Redesigning a two-helix minibinder against a DUF4388 domain-containing protein, step by step

The target is a DUF4388 domain-containing protein from Gammaproteobacteria, with this sequence: MPDTYQPFRNYRELLTLVSTLCEEGRTGSLFVISETNSLARIVIVAGNIIHFEYRLKKGSDAIPLFREIENGSFDFKDGKVISHKPAPLPATETVLAQLGGKPVKPAAQAPAAGAGSGATRRASTAEALEQIEQQLVDVLGPMGALVWEEHLERAGGADADLDLRQLIKDVATEIDDPEKAIGFRNRLLQGLG
The binder starts from this sequence: SRRRREKKRLKKDLAKLSPRIKKYKAKAAAADDDDDGDTVIAYLQIVRFIYAYLQNQLQQLSQ

Folding the sequences together gives this model.
């Protein structure tokens, strides 16, 4: 029997779910698929959030993106959690406060690309990785998130010195429809310049 | 029809996920004593979650 996933209709319901799991002292893993087919995994131990991951971000960096979720589906798996390279997080009370902060629509907008500093280059790389994931999810649905994570890990992770052109070509091989694969590659390679 | 195409796509995706579940399950059993084992177990949880989600979607279209 497949597990039954529950819908949530807005971010407030999702935030209430996370808050309730922490308040009840639950232990387990919360899985979320957002309206953009992006995957979140939140690991809770005795009501404390010890892992927070959404898209390419882990820890505190995932919070602004998670706040943009409008609706989706979730499932919480009670039980022993799997420990793995945890990302740094503030205390759970602070995480919940940050998740419940006033909605700000900064958009996942690139900072104004005014200066040609090294910090601008890193923001541009993160934006490129996000665009690759989004386009792959648009074509493959939630399977796209898995495919992306597999390829990104083989390339050394988001913080590695990545060959973005090769990554785009590699993930495109997962697209069965040749016309869609060519369109995917051309859109993303053109965006890299 | 759109519904029929969606069902076919979901079945195809589920068929691609089954061997991944087997692969990560085998890797998890072989590497459960180190940090690489934890990473593989996390991927197994993710693959199982996506599989269950897509299976639920397919069931909803079959009703």
Every structure and every outcome below is computed by a prediction model, not measured, and real binding may differ.

1. D13->M in helix 1 and I46->L in helix 2 likely make the binder, relative to the running best (here, the starting design), a tighter binder. D13 rests on the target's M143, while M13 reaches both L140 and M143. I46 has only slight contact with the target's L39, R41 and L146; L46 sits firmly against F31, L39 and L146. A likely reason is that oily side chains suit this oily surface. The changes came together, so neither can claim the gain alone. Both are carried forward.

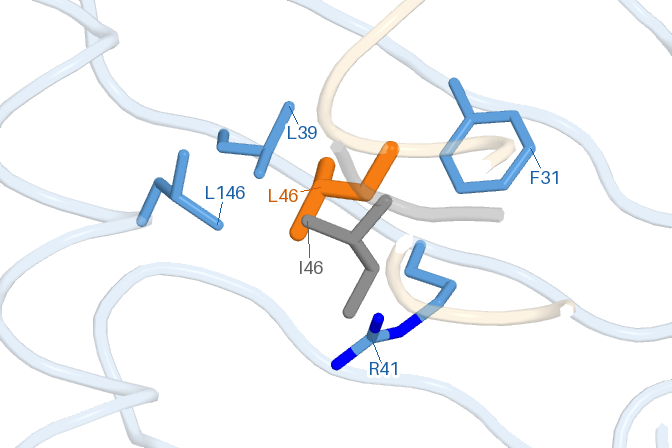
Close-up of I46->L, with the old side chain in gray, the new one in orange and the target's F31, L39, R41 and L146 in blue. Dashes in these pictures mark polar contacts in a single prediction; the discussion ignores those that don't recur across predictions.

2. The likely effect of K16->H in helix 1, with Y43->E and N56->R in helix 2, is that binding gets much weaker. K16 touches the target's M143 and forms a salt bridge with D176; H16 keeps both neighbors but has a hydrogen bond to D176 instead. Y43 lies against L146, E149 and E153 and hydrogen-bonds to E153, whereas E43 places a negative charge near the negative E149. R56 still touches Y5 but loses N56's hydrogen bond to it. The repulsion at position 43 may contribute, though the three changes are not separated. The running best stays as it was.

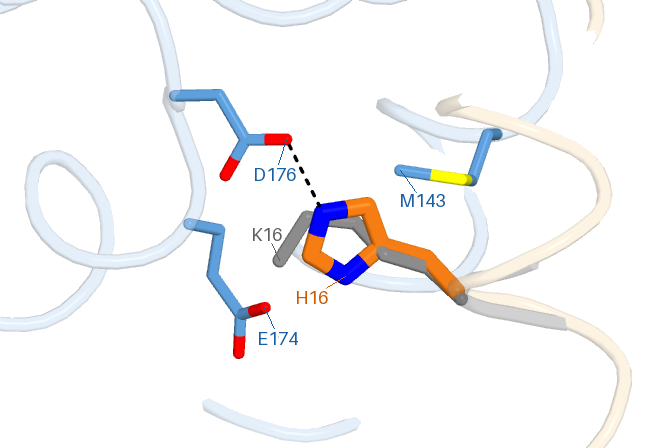
Close-up of K16->H beside the target's M143, E174 and D176.

3. Consider R20->Y and Y24->A in helix 1 with A42->T in helix 2, which together tend to worsen binding greatly. R20 forms salt bridges with the target's E150 and E174; Y20 turns to M143, L146 and V147 instead. Y24 gives up its hydrogen bond to E150, and A24 finds no lasting partner. T42 touches R41 rather than I82. K23 gains a salt bridge with E150, but Y43 loses its contacts with E149 and E153. Losing a positive charge opposite two acids is a plausible cause, not an isolated one. The running best is unchanged.

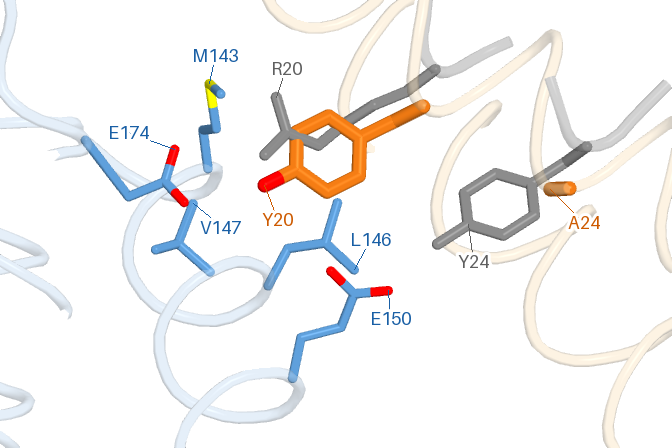
Close-up of R20->Y and Y24->A near the target's M143, L146, V147, E150 and E174.

4. L54->K in helix 2, tried alone, likely makes the binder, relative to the running best, a much looser binder. In the running best, L54 has no lasting contact with the target, and K54 only grazes N37. The contacts therefore do not explain so large a loss. The change is dropped.

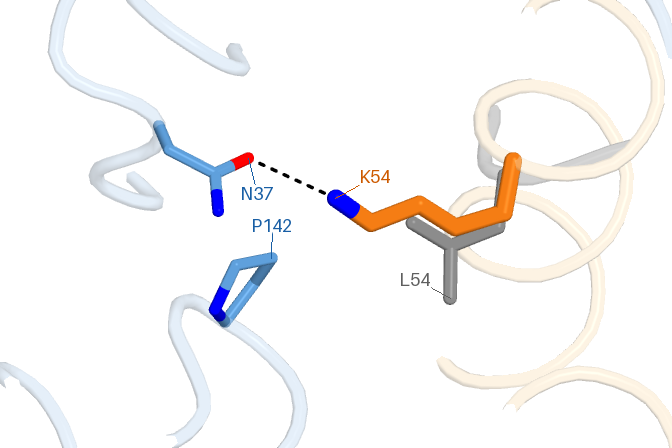
Close-up of L54->K with the target's N37 and P142.

5. The likely effect of A42->L, L46->E and Y53->K, all in helix 2, is that binding gets much weaker. Before the changes, A42 touches the target's I82, L46 covers F31, L39 and L146, and Y53 lies on I33, S73 and P142. With them, the model no longer places the binder reliably, so no new contacts can be read. Two charged side chains replacing an oily and an aromatic one may be to blame, but A42->L is mixed in too. The running best stands.

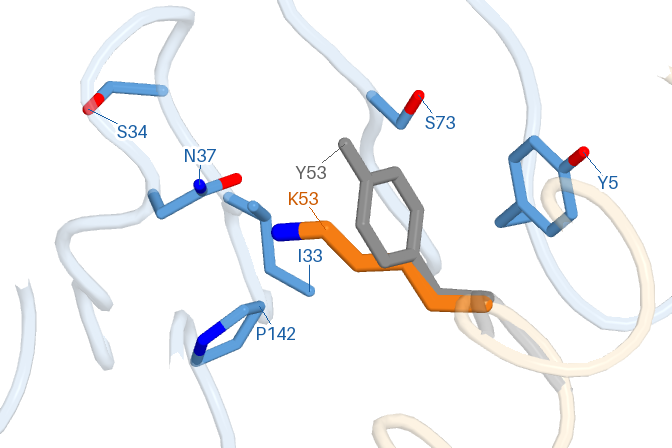
Close-up of Y53->K, with the variant laid onto the earlier design's pose, and the target's Y5, I33, S34, N37, S73 and P142.

6. Consider R9->F in helix 1, which tends to improve binding. R9 hydrogen-bonds to the backbone of the target's V139, but its positive charge lies close to that of K180. F9 gives up that bond and rests on L140, while R48 elsewhere gains contact with D3. Because this change is made alone, the predicted gain belongs to it, probably through an oily contact and relief from like charges. F9 joins the running best.

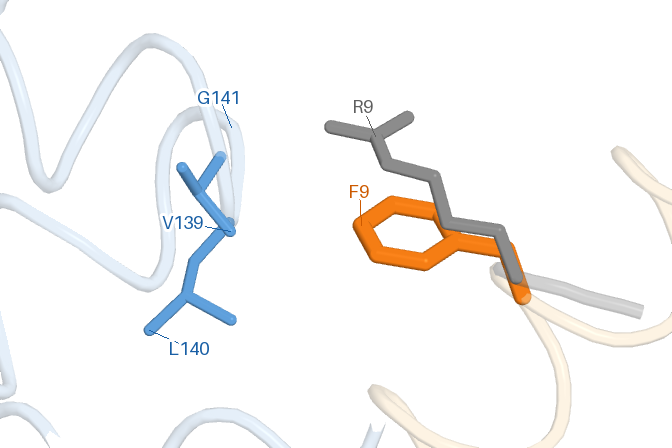
Close-up of R9->F by the target's V139, L140 and G141.

7. I41->Y and Q45->L in helix 2 likely make the binder, relative to the running best, neither tighter nor looser. I41 has no lasting target contact, while Y41 touches K80. Q45 lies on F31, and L45 covers both F31 and I82. A52 loses its contact with D3. The added contacts bring no predicted benefit, and the contacts do not say why. The running best stays.

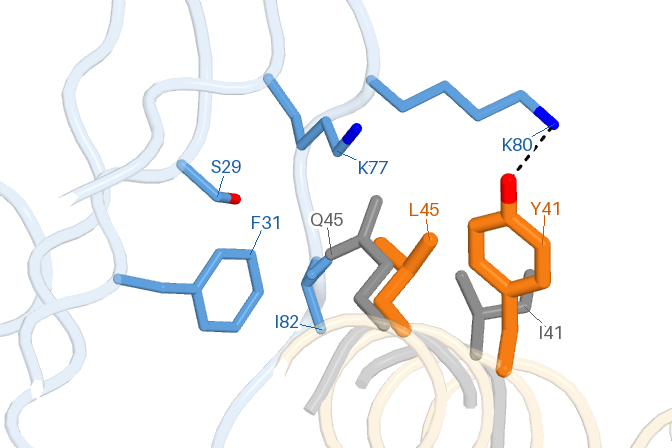
Close-up of Q45->L and I41->Y with the target's S29, F31, K77, K80 and I82.

8. The likely effect of K12->A in helix 1, with F49->Y and Y53->F in helix 2, is that binding gets neither stronger nor weaker. K12 only grazes the target's D176, and A12 has no lasting contact. Y49 still lies against F31, I33, F74 and D75, loses V32, and adds hydrogen bonds to S73 and to the backbone of S73 and F74. F53 keeps all of Y53's neighbors: Y5, I33, S73 and P142. R48 loses a salt bridge with D3. Both 49 and 53 keep an aromatic ring, which may be why little changes. None of the three is carried forward.

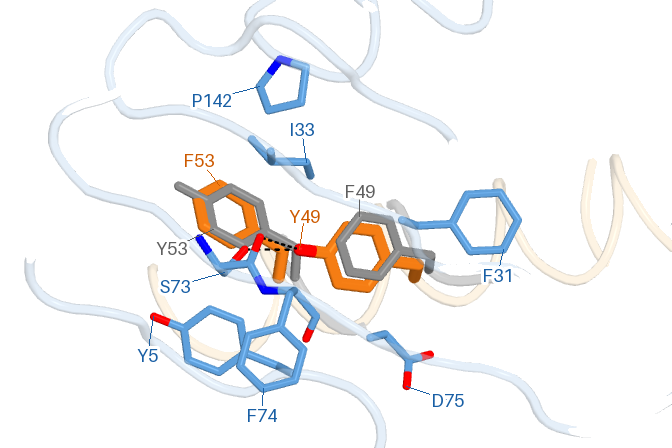
Close-up of F49->Y and Y53->F among the target's Y5, F31, I33, S73, F74, D75 and P142.

9. Consider R20->H in helix 1 and R48->I in helix 2, which together tend to worsen binding greatly. R20 bridges the target's E150 and E174, and R48 bridges D3. The model finds no trustworthy placement for the variant, so its contacts cannot be compared. Weakening the positive charge that faces these acids is a reasonable suspicion, but the pair is not separated. The running best remains.

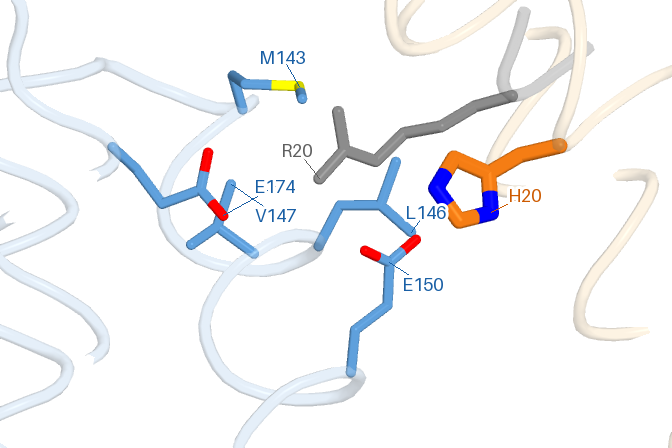
Close-up of R20->H and the target's M143, L146, V147, E150 and E174.

10. D35->S, L46->Q and F49->H, all listed in helix 2, likely make the binder, relative to the running best, a much looser binder. The whole binder shifts on the target. S35 gains contact with I82. L46 leaves F31 and L39, and Q46 hydrogen-bonds to E149 and to the backbone of N37. F49 touches F31, V32, I33, F74 and D75, but H49 keeps only I33. D36 and D38 gain contacts, while Y43 and Q45 lose some. More polar side chains in an oily pocket are a likely problem, though blame cannot be divided. The running best is kept.

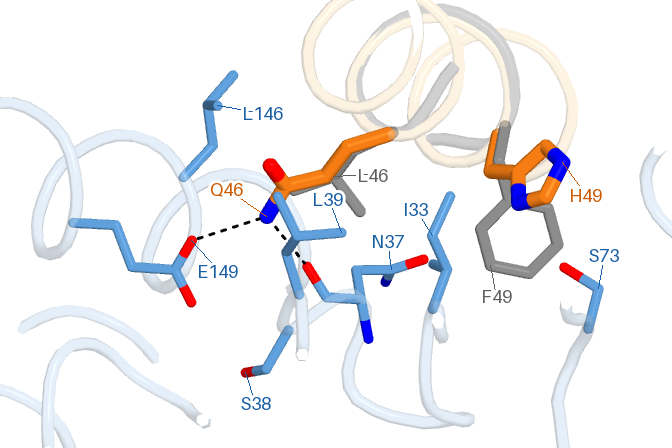
Close-up of F49->H and L46->Q, with the old binder laid onto the new pose, and the target's I33, N37, S38, L39, S73, L146 and E149.

11. The likely effect of L17->F in helix 1, with T39->N and F49->P in helix 2, is that binding gets much weaker. L17 touches the target's M143, T39 grazes E153, and F49 fills its broad site around F31 and I33. The variant has no reliable predicted placement. Proline commonly disrupts helices and P49 also lacks the aromatic ring, so it is a natural suspect, but not a proven one. The running best stays in place.

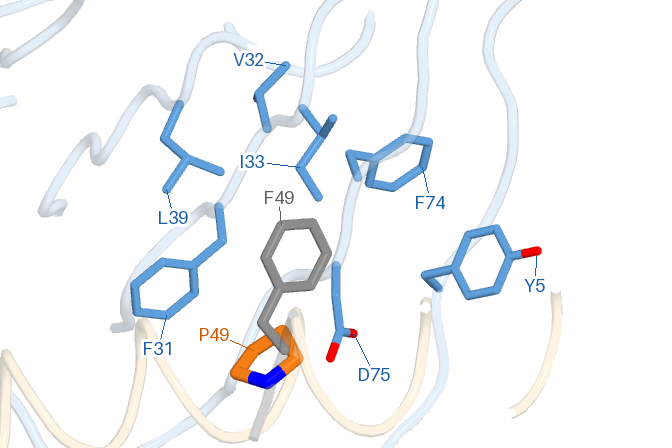
Close-up of F49->P, with the variant laid onto the earlier design's pose, and the target's Y5, F31, V32, I33, L39, F74 and D75.

12. Consider F9->Y in helix 1 with I50->A and Q60->K in helix 2, which together tend to worsen binding greatly. F9 rests on the target's L140; Y9 instead hydrogen-bonds to the backbone of L140 and G141. I50 lies on P142 and L146, while A50 only grazes L146. Q60's slight touch on Y5 disappears with K60. Y43 also loses E153, although Y24 and A52 gain contacts. The smaller side chain at 50 covers less oily surface, which may matter, but the changes are not separated. F9, I50 and Q60 remain.

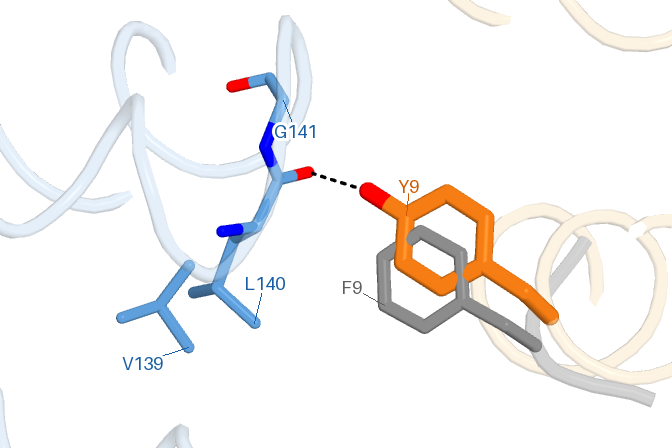
Close-up of F9->Y with the target's V139, L140 and G141.

13. Q45->L, Y53->W and L54->Y, all in helix 2, likely make the binder, relative to the running best, a tighter binder. Q45 touches F31, while L45 reaches F31, K77 and K80. W53 keeps Y5, I33 and P142, swapping S73 for N37. L54 touches only P142; Y54 covers P142 and M143 and hydrogen-bonds to the backbone of L140 and M143. K12 gains a salt bridge with D176, while M13, R20 and Y24 each lose a contact. Larger aromatic side chains probably help cover this surface, but the gain belongs to the trio. All three are carried forward.

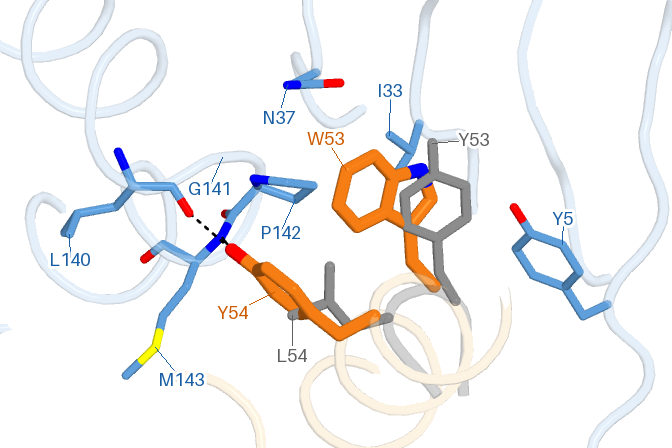
Close-up of Y53->W and L54->Y with the target's Y5, I33, N37, L140, G141, P142 and M143.

14. The likely effect of K16->H in helix 1, with D38->S and A52->K in helix 2, is that binding gets stronger. H16 keeps M143 and trades K16's salt bridge with D176 for a hydrogen bond. D38 has no lasting contact, and S38 grazes V81 and S83. A52 barely meets Y5, while K52 lies against it. R20 regains its bridge to E174 and Y24 its bond to E150, though K12, R48 and W53 each lose a contact. The contacts do not single out a cause. H16 also appears in step 2, so its effect may depend on its companions. All three changes join the running best.

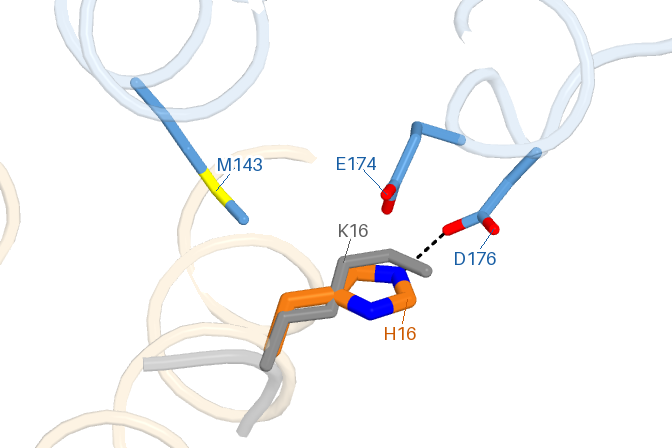
Close-up of K16->H near the target's M143, E174 and D176.

15. Consider G37->W, listed at the start of helix 2, which tends to leave binding alone. Neither G37 nor W37 has a lasting target contact. Nearby, T39 gains H84 and I41 gains V81, while A42 loses I82 and L45 loses K80. A large side chain that does not meet the target plausibly adds little. G37 stays.

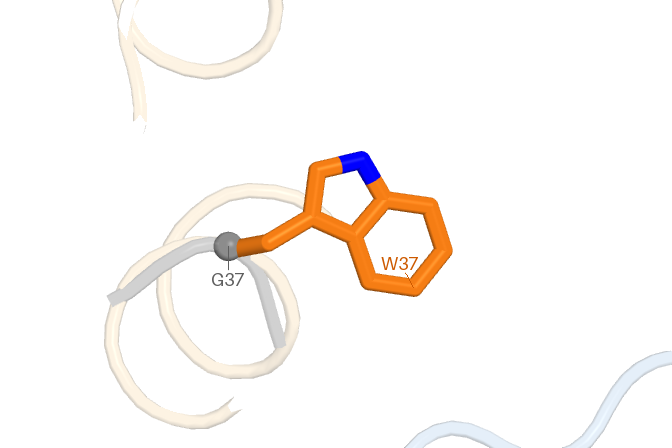
Close-up of G37->W, where no target residue is close enough to be drawn.

16. S38->F, Y43->H and W53->I, all in helix 2, likely make the binder, relative to the running best, a much looser binder. S38's slight contacts with V81 and S83 vanish with F38. Y43 lies on L146, E149 and E153 and hydrogen-bonds to both acids; H43 only grazes L146, E150 and E153. W53 covers I33, N37 and P142, while I53 touches Y5 and I33. Losing two large aromatic side chains is a likely factor, though S38->F cannot be excluded. The running best stands.

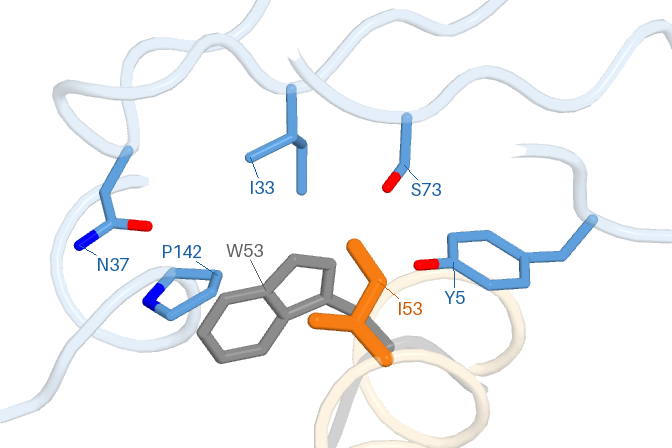
Close-up of W53->I with the target's Y5, I33, N37, S73 and P142.

17. The likely effect of T39->R in helix 2, tried alone, is that binding gets neither stronger nor weaker. T39 hydrogen-bonds to S83, whereas R39 forms a salt bridge with E153. One polar contact replaces another, which may explain the even result. T39 is kept.

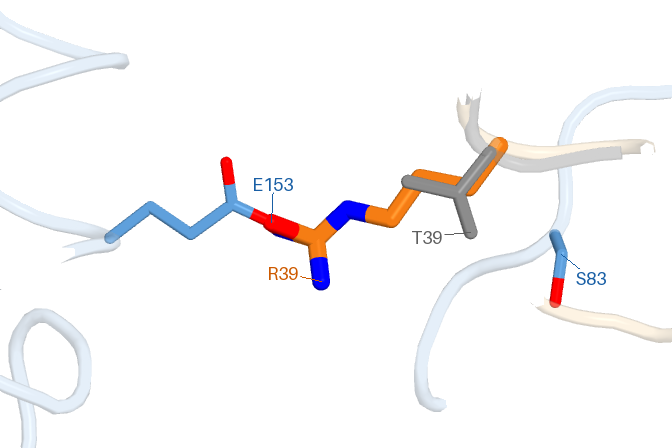
Close-up of T39->R with the target's S83 and E153.

The overall best is the design reached at step 14, predicted to bind far better than the starting design: SRRRREKKFLKKMLAHLSPRIKKYKAKAAAADDDDDGSTVIAYLLLVRFIYKWYQNQLQQLSQ

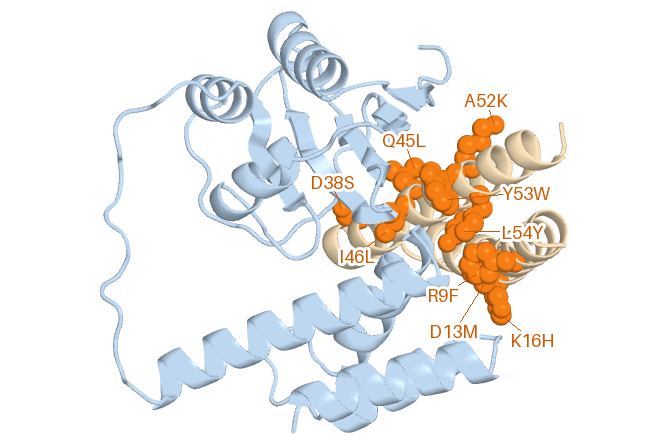
The whole final complex, with the target in pale blue, the binder in pale orange and the side chains that differ from the start as orange spheres.

What does this target want from a binder? The predictions favor an oily, aromatic face on helix 2. Position 49 sits among F31, V32, I33 and F74 and favors an aromatic ring: F is kept, Y is tolerated, and H and P appear only in much weaker combinations. Position 53 also favors a ring, with W in the best design, while K and I fall in losing groups. Position 46 favors L over E or Q, again judged from mixed changes. At 54, K is clearly unfavorable on its own, and Y arrives in a favorable trio.

On helix 1, F9 has the clearest support, because R9->F improves the prediction alone. R20 faces E150 and E174, and both replacements, Y and H, come in much weaker groups, so a full positive charge looks worth keeping. Y43 likewise seems better left than changed to E or H near E149 and E153.

The predictions advise against placing acids beside the target's acids, or charged and strongly polar side chains in its oily patches. Positions 37 and 39 offer little: W37 and R39, each tested alone, change nothing noticeable. Where changes came together, these lessons remain suggestions, best checked one change at a time.